# Swaps in a minibinder against a Desulfatibacillum OB-fold protein

The target was a tRNA/helicase-type nucleic acid binding OB-fold protein from Desulfatibacillum, or possibly one domain of it.

Target sequence: MEPEVWEKGCMESDRIRWCEDGRYVKACGRVIIIHTPPTKSGKRVMFITLEDARGLFDVTVFENVSKRCAKIVLSQTVLVVEGVVNRFGLRGVSILARNIRASRRAND

Starting binder, 75 residues: QRVIVIQFNSDEDYERFRRIKVGLRRFIKRNRRTLSPETTRMRAENFVAEMAPEMSPEVVRALRRIMEIFLRRFQ

Backbone model:
Amino acid sequence: MEPEVWEKGCMESDRIRWCEDGRYVKACGRVIIIHTPPTKSGKRVMFITLEDARGLFDVTVFENVSKRCAKIVLSQTVLVVEGVVNRFGLRGVSILARNIRASRRAND
Amino acid sequence: QRVIVIQFNSDEDYERFRRIKVGLRRFIKRNRRTLSPETTRMRAENFVAEMAPEMSPEVVRALRRIMEIFLRRFQ
């Protein structure tokens, strides 16, 4: 099943990369990479790279959302992410996750 | 398709990886404008191979998977 069939109303990754800073978006993708770079506070931040039909998008998950969603992120193949586009540096784009859930259609 | 889990040793290493991801996408897109899929793949493989000695095996696997995703995207 192709990613665009997984969930209605998701923005594709190649469109997300050009969204203005602060835009609220919904995206769906297969988890490819999870990493946790060092932090000064010792609080956990999770960075997720997901694949959709058009490429890749990155998601940043701060501690509050991570506490609710880590189990889903680690156990499910396809996720639906809602959050706010954050532009940083020269070409950096990430979705700051407000909510993450499993895609029911893709994870059966 | 297994999830690749990476723990970077520093913020600088993570930022380097992020920049390489952006660069690889741009490299593949630009090369595919004028070159065949086969030639573009060969150049992308060389791009990743030049980075590999500085990277852990997990990071190299991630870059190769990312390369395949973008080669498919821009075919």
């Amino acid at each position: 099943m192709e990613p665009e069939v997984w969930e209605k109303g998701c923005m594709e990754s190649d469109r997300i990369r050009w969204c203005e800073d602060g835009r609220y978006v919904k995206a769906c993708g297969r988890v490819i990479i999870i990493h946790t770079p060092p932090t000064k506070s010792g609080k956990r931040v999770m960075f997720i790279t997901l694949e959709d039909a058009r490429g890749l998008f990155d998601v940043t998950v701060f501690e509050n959302v991570s506490k609710r969603c880590a189990k889903i992120v680690l156990s499910q193949t396809v996720l639906v992410v809602e959050g706010v586009v954050n532009r940083f540096g020269l070409r950096g784009v990430s979705i700051l996750a407000r909510n993450i859930r499993a895609s029911r259609r893709a994870n059966d | 398709q297994r999830v690749i889990v990476i723990q970077f040793n520093s913020d600088e290493d993570y930022e380097r990886f992020r920049r390489i991801k952006v660069g690889l996408r741009r490299f593949i897109k630009r090369n595919r404008r004028t070159l065949s899929p086969e030639t573009t793949r060969m150049r992308a493989e060389n791009f990743v191979a030049e980075m590999a000695p500085e990277m852990s095996p997990e990071v190299v696997r991630a870059l190769r998977r990312i390369m395949e995703i973008f080669l498919r995207r821009f075919q």

The site centered on the target strand from Val31 to Thr36, together with Phe47, Thr49, Glu51, Leu56, Asp58 and nearby loops. The binder met it with one strand and its first and third helices. All structures were modeled, and all binding outcomes were predictions from those models rather than measurements.

Trial 1. The swaps were K21R and I66L. Binder Lys21, in the first helix, had hydrogen-bonded to target Thr49 and salt-bridged to Asp58; Ile66, in the third, had touched target Ile33 and Leu56. The short version of the prediction: likely worse binding. Arg21 kept only the salt bridge and Leu66 only the Ile33 contact, so either loss could have mattered.

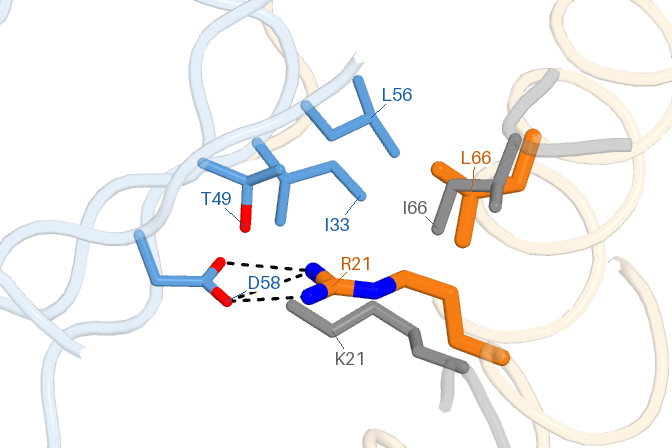
K21R and I66L near target Ile33, Thr49, Leu56 and Asp58, with old side chains gray, new ones orange and target residues blue. Dashes in these pictures mark polar contacts in a single prediction; some don't hold up in repeat predictions, and the text doesn't count them.

Trial 2. D11E, Y14K and K21Y changed the first helix, where Asp11 had grazed target Pro37, Tyr14 had rested on target His35 and Phe47, and Lys21 had bonded to target Thr49 and Asp58. The binder's predicted hold was far weaker. No reliable pose emerged, though giving up both aromatic packing and a salt bridge was a plausible cause.

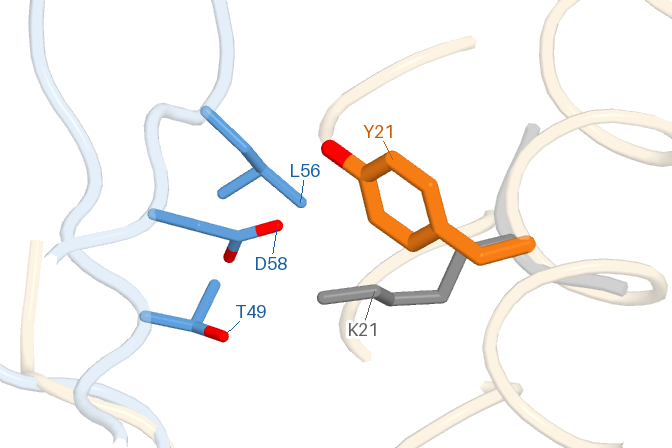
K21Y laid onto the earlier pose, near target Thr49, Leu56 and Asp58.

Trial 3. I69K and R73Q altered the third helix. Binder Ile69 had lain against target Glu51, Gly55 and Leu56, while Arg73 had engaged target Asp14 and Arg54. Together the swaps were predicted to be strongly affinity-reducing. Lys69 kept the packing, but the salt bridges to target Asp14 and, from binder Arg72, to target Glu51 disappeared, which may explain the drop.

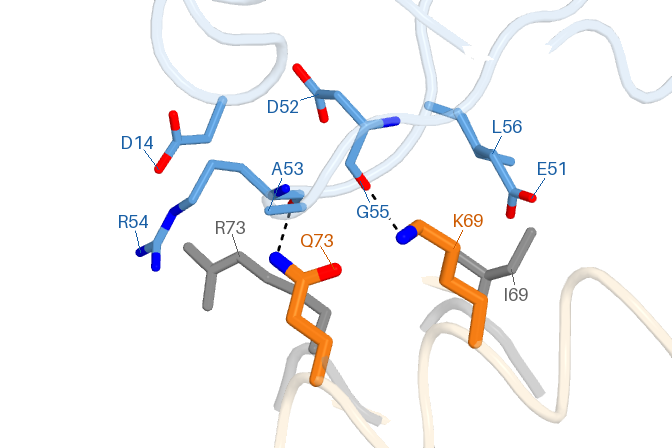
I69K and R73Q near target Asp14, Glu51, Arg54 and Leu56.

Trial 4. Y14H, K21R and T39E replaced the tyrosine on target His35 and Phe47, the lysine at target Thr49 and Asp58, and a second-helix threonine without lasting contacts. The set was predicted to improve binding and became the current lead. His14 kept its packing, reached target Pro37 and hydrogen-bonded to His35; Arg21 kept both partners. Binder Ile6 and Phe8 gained backbone bonds to target Thr36. The smaller, polar ring may have let the strands pair further.

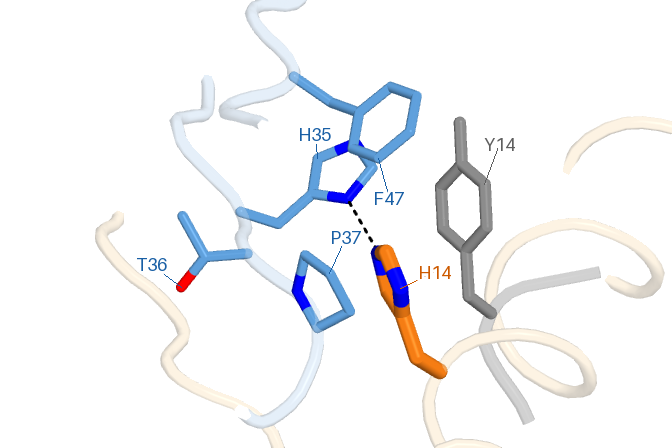
Y14H near target His35, Thr36, Pro37 and Phe47.

Trial 5. I6K, F8Y and S10Y covered the binder's strand and following loop. Ile6 had paired with target Ile34 and Thr36, Phe8 had met target His35 and Thr36, and Ser10 had brushed target Pro38. The prediction, in short: likely much worse binding. The pose shifted and none of the new residues held a contact, suggesting disrupted strand pairing.

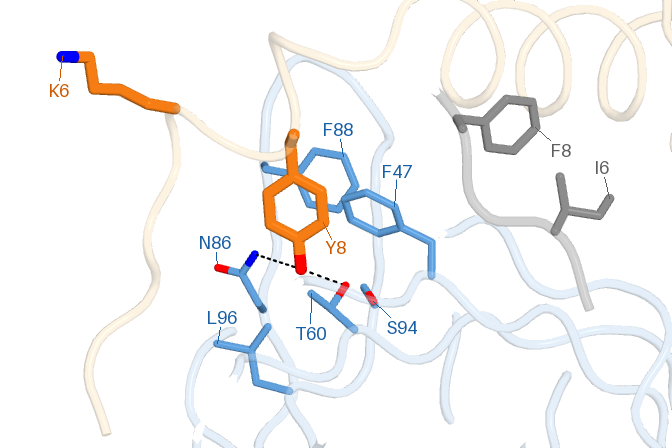
F8Y and I6K near target Phe47, Thr60 and Phe88, with the old binder laid onto the new pose.

Trial 6. Q7N shortened a strand residue that had hydrogen-bonded to target Thr36 and Pro37, and E15D shortened a first-helix residue with no steady partner. The modeled hold was stronger, making this the current lead. Asn7 kept the Thr36 bond, binder Ile6 regained target Ile33, and binder Asp11 formed a salt bridge with target Lys40. The benefit may therefore have been indirect.

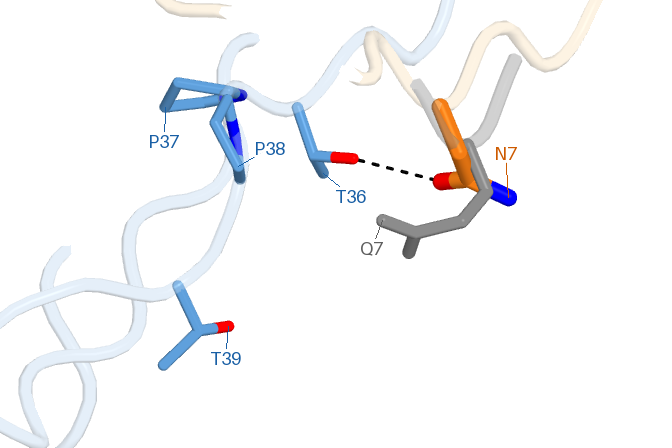
Q7N near target Thr36, Pro37, Pro38 and Thr39.

Trial 7. The swaps were F17Q, I66M and F70S. Binder Phe17 had leaned on target His35, Ile66 on target Ile33 and Leu56, and Phe70 on that same leucine. The combination was computed to be strongly affinity-reducing. The binder could not be placed reliably; trading two aromatic rings for polar groups perhaps eroded its hydrophobic face.

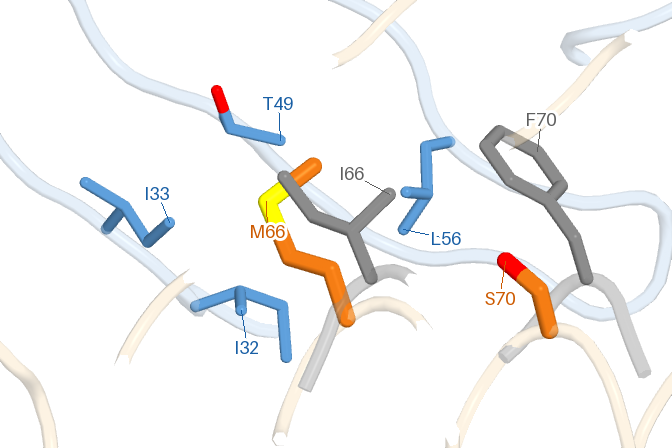
I66M and F70S near target Ile32, Ile33, Thr49 and Leu56.

Trial 8. V5L, R21Q and A62H came together. Binder Val5 had skimmed target Ile34, Arg21 had bonded to target Thr49 and Asp58, and Ala62 had touched target Ile33. The swaps were predicted to make little difference to binding and were not kept. Leu5 packed against target Ile34 and Leu74, while Gln21 and His62 made little contact. Binder Arg25 took over the Asp58 salt bridge, possibly compensating.

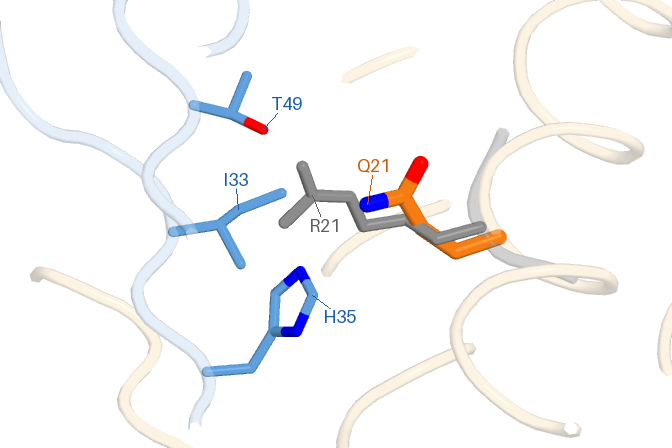
R21Q near target Ile33, His35 and Thr49, with the old binder laid onto the new pose.

Trial 9. I4V and I69V trimmed two isoleucines, the first backbone-paired with target Ile32 and Ile34, the second against target Glu51 and Leu56. The short version, as computed: likely worse binding. Both valines kept those contacts, so the cause was unclear, although the salt bridge to target Lys40 and some packing elsewhere were lost.

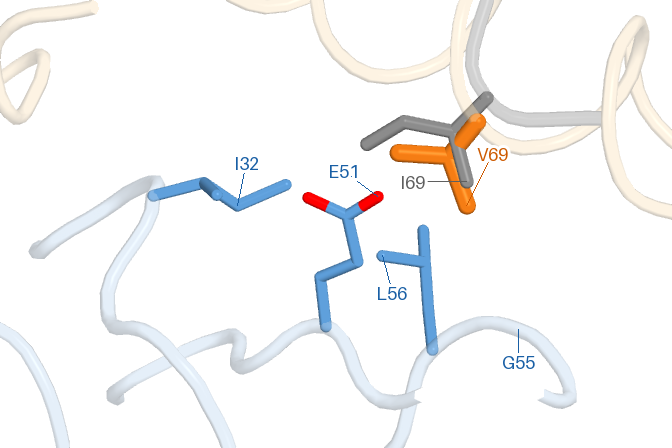
I69V near target Ile32, Glu51, Gly55 and Leu56.

Trial 10. R26Y and R65D replaced arginines that had lain against target Arg91 and Ile32, respectively. The predicted hold was far weaker. Tyr26 still touched Arg91, without the like-charge pairing, but Asp65 lost its contact and binder Val3, Ile6 and Ala62 left target Ile33. A short acid may have suited this hydrophobic patch less than arginine's long aliphatic stem.

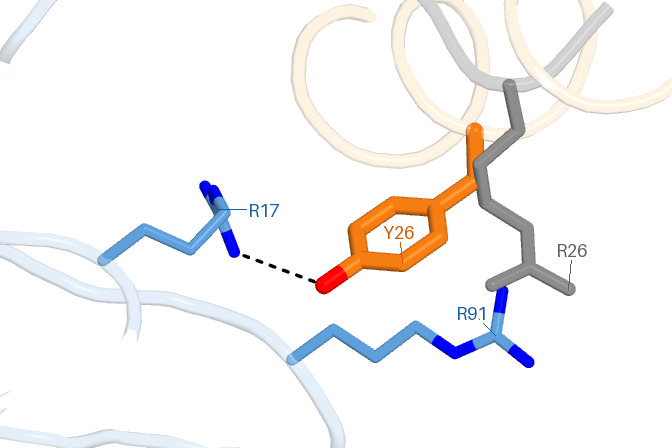
R26Y near target Arg17 and Arg91.

Trial 11. V3F and F8M flanked the binder's strand. Val3 had covered target Val31, Ile33 and Ile34, and Phe8 had backbone-bonded to target Thr36. The pair was predicted to be roughly affinity-neutral and was set aside. Phe3 reached target Ile32 and Leu74, and Met8 met target His35, but binder His14 lost its hydrogen bond. Gains and losses seemingly canceled.

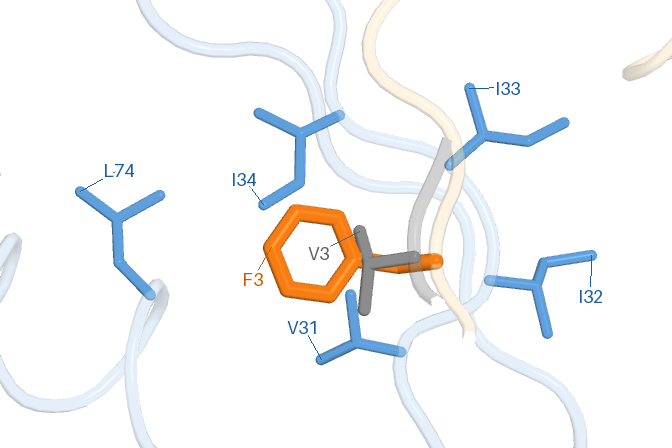
V3F near target Val31, Ile32, Ile34 and Leu74.

Trial 12. R18I and R26G replaced first-helix arginines, one resting on target Phe47 and Phe88, the other beside target Arg91. They left predicted binding about the same, and the current lead stood. Ile18 only grazed Phe88 and Gly26 had no steady partner, suggesting that neither arginine was essential.

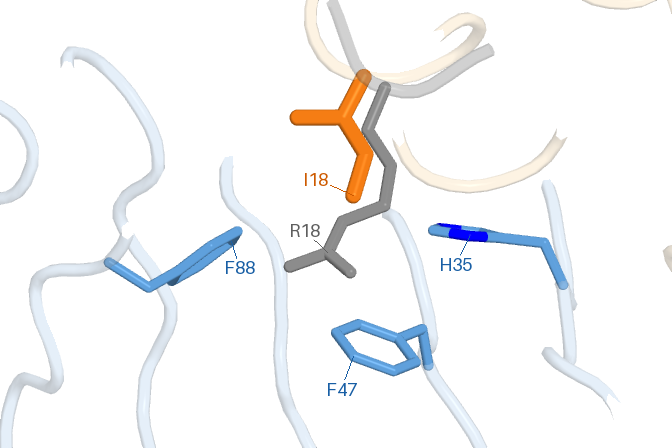
R18I near target His35, Phe47 and Phe88.

Trial 13. D11N and F70W changed the aspartate paired with target Lys40 and the phenylalanine on target Leu56. In short, better binding was predicted, and this became the current lead. Asn11 traded the salt bridge for contact with target Pro38, Trp70 covered target Gly55 as well as Leu56, and binder Arg21 gained a hydrogen bond to target His35. The broader ring may have helped, but neither swap was tested alone.

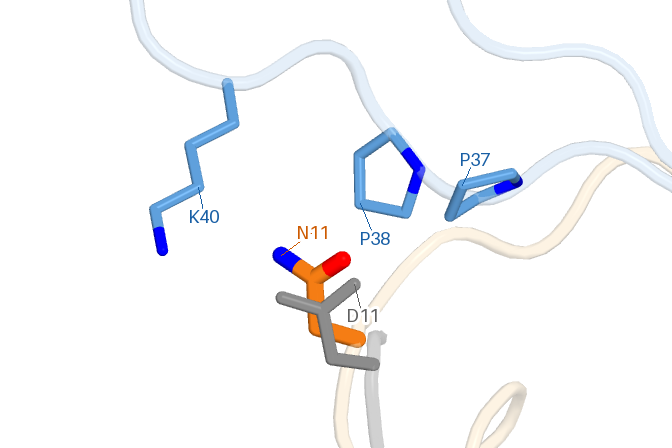
D11N near target Pro37, Pro38 and Lys40.

Trial 14. S10R and F17Y altered a loop serine just reaching target Pro38 and a ring lying on target His35. The modeled hold was essentially unchanged, and neither was kept. Both new residues repeated the old contacts, so the added charge and hydroxyl apparently found no partner.

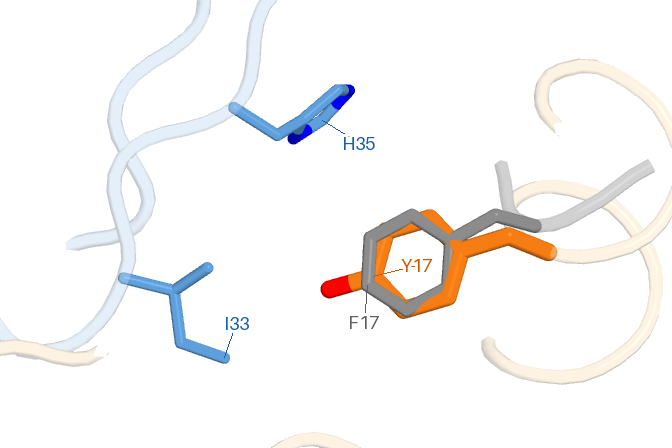
F17Y near target Ile33 and His35.

Trial 15. The swaps were I6Y and I69N. Binder Ile6 had run along target Ile34, His35 and Thr36, and Ile69 had touched target Ile32, Glu51 and Leu56. The change was predicted to be strongly affinity-reducing. With no dependable pose, crowding at the strand and lost hydrophobic packing at the helix remained guesses.

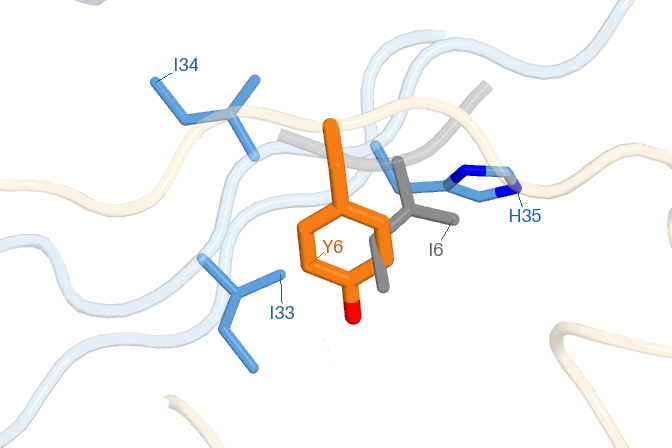
I6Y near target Ile33, Ile34 and His35.

Trial 16. I4L, I6E and R21M replaced two isoleucines paired with the target strand and the arginine bonded to target His35, Thr49 and Asp58. They were computed to impair binding severely. The pose shifted, Leu4 and Glu6 lacked the backbone bonds, and Met21 merely packed against target Ile33 and Thr49. Lost strand pairing and polar anchoring could both have contributed.

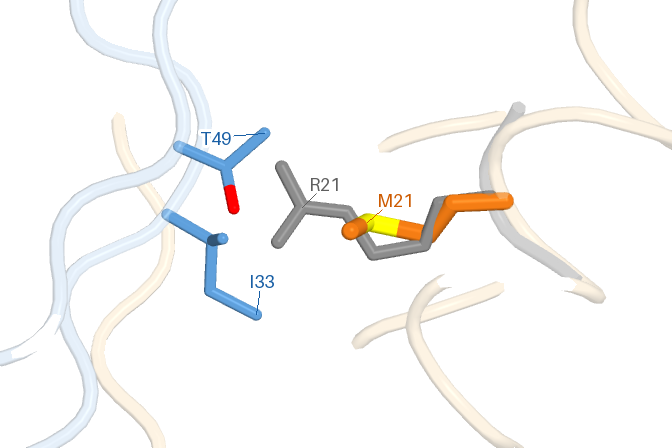
R21M near target Ile33 and Thr49, with the old binder laid onto the new pose.

Trial 17. F17S, R21L and R72E changed the ring on target His35 and the arginines salt-bridged to target Asp58 and Glu51. The short version, as modeled: likely much worse binding. The binder took a different pose, with Leu21 on target Ile33 and the other two disengaged. Both original bridges were gone, and Glu72 may have been repelled by target Glu51.

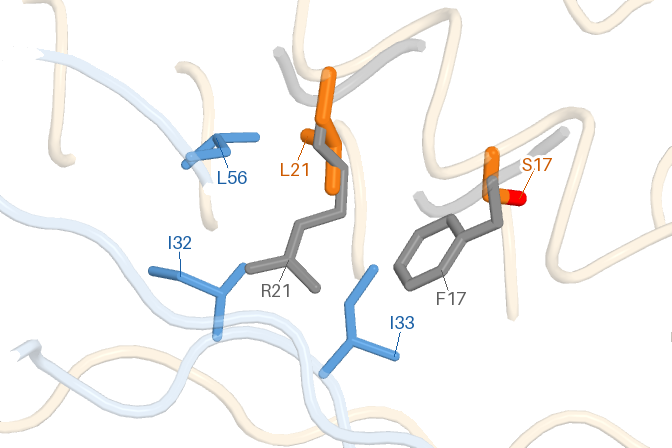
R21L and F17S near target Ile32, Ile33 and Leu56, with the old binder laid onto the new pose.

Trial 18. A62L and R65Q altered third-helix residues that had touched target Ile33 and Ile32, respectively. The predicted hold was far weaker. Leu62 stayed on Ile33, but binder Val3 lost it and Gln65 made no lasting contact. As in trial 10, removing Arg65 may have been costly, though leucine's bulk was another candidate.

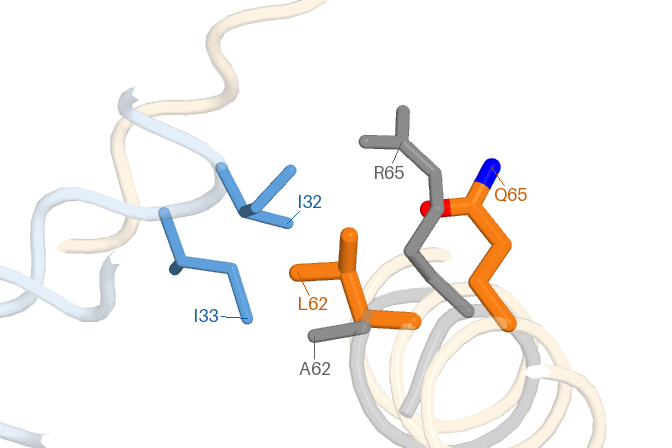
A62L and R65Q near target Ile32 and Ile33.

Trial 19. The swaps were N9E, R25K and I69M. Binder Asn9 had brushed target Pro38, Arg25 had lain against target Arg17, and Ile69 against target Ile32, Glu51 and Leu56. The set was computed to be affinity-reducing. Glu9 stayed marginal, Lys25 kept the like-charge proximity without the packing, and Met69 exchanged target Ile32 for Gly55. Isoleucine's shape possibly fitted better.

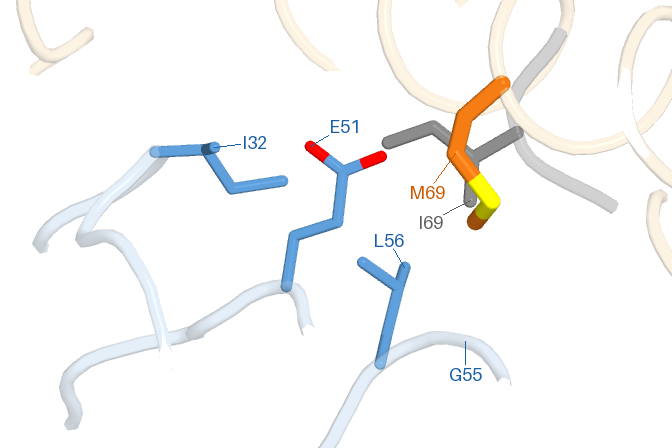
I69M near target Ile32, Glu51, Gly55 and Leu56.

The best design came from trial 13. It carried Q7N, D11N, Y14H, E15D, K21R, T39E and F70W, had a confidently modeled interface, and was predicted to bind far better than the start.

Final sequence: QRVIVINFNSNEDHDRFRRIRVGLRRFIKRNRRTLSPEETRMRAENFVAEMAPEMSPEVVRALRRIMEIWLRRFQ

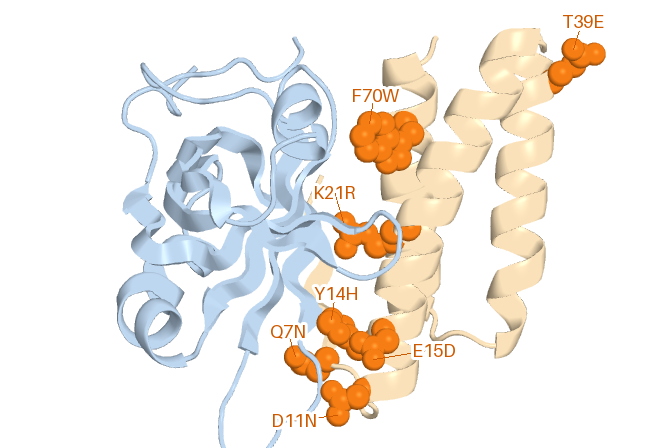
The final complex, with the target pale blue, the binder pale orange and side chains that differ from the start as orange spheres.

The predictions favored a binder whose residues 4, 6 and 8 paired by backbone with target Ile32, Ile34 and Thr36, with strand-forming isoleucines at 4 and 6 and asparagine at 7. In the first helix, they favored histidine at 14 against target His35 and a long, basic side chain at 21 reaching target Asp58. In the third, they favored small Ala62, hydrophobic Ile66 and Ile69, and a large aromatic at 70 over target Ile32, Ile33 and Leu56, with arginines at 65, 72 and 73 meeting target Ile32, Glu51 and Asp14.

Binder positions 3, 5, 18 and 26 tolerated some change. The models argued against charge at 6, polar non-aromatic residues at 17 or 70, an acid at 72, and replacing Arg65, Ile66 or Ile69. Because every trial combined swaps, these preferences for single positions remained inferences.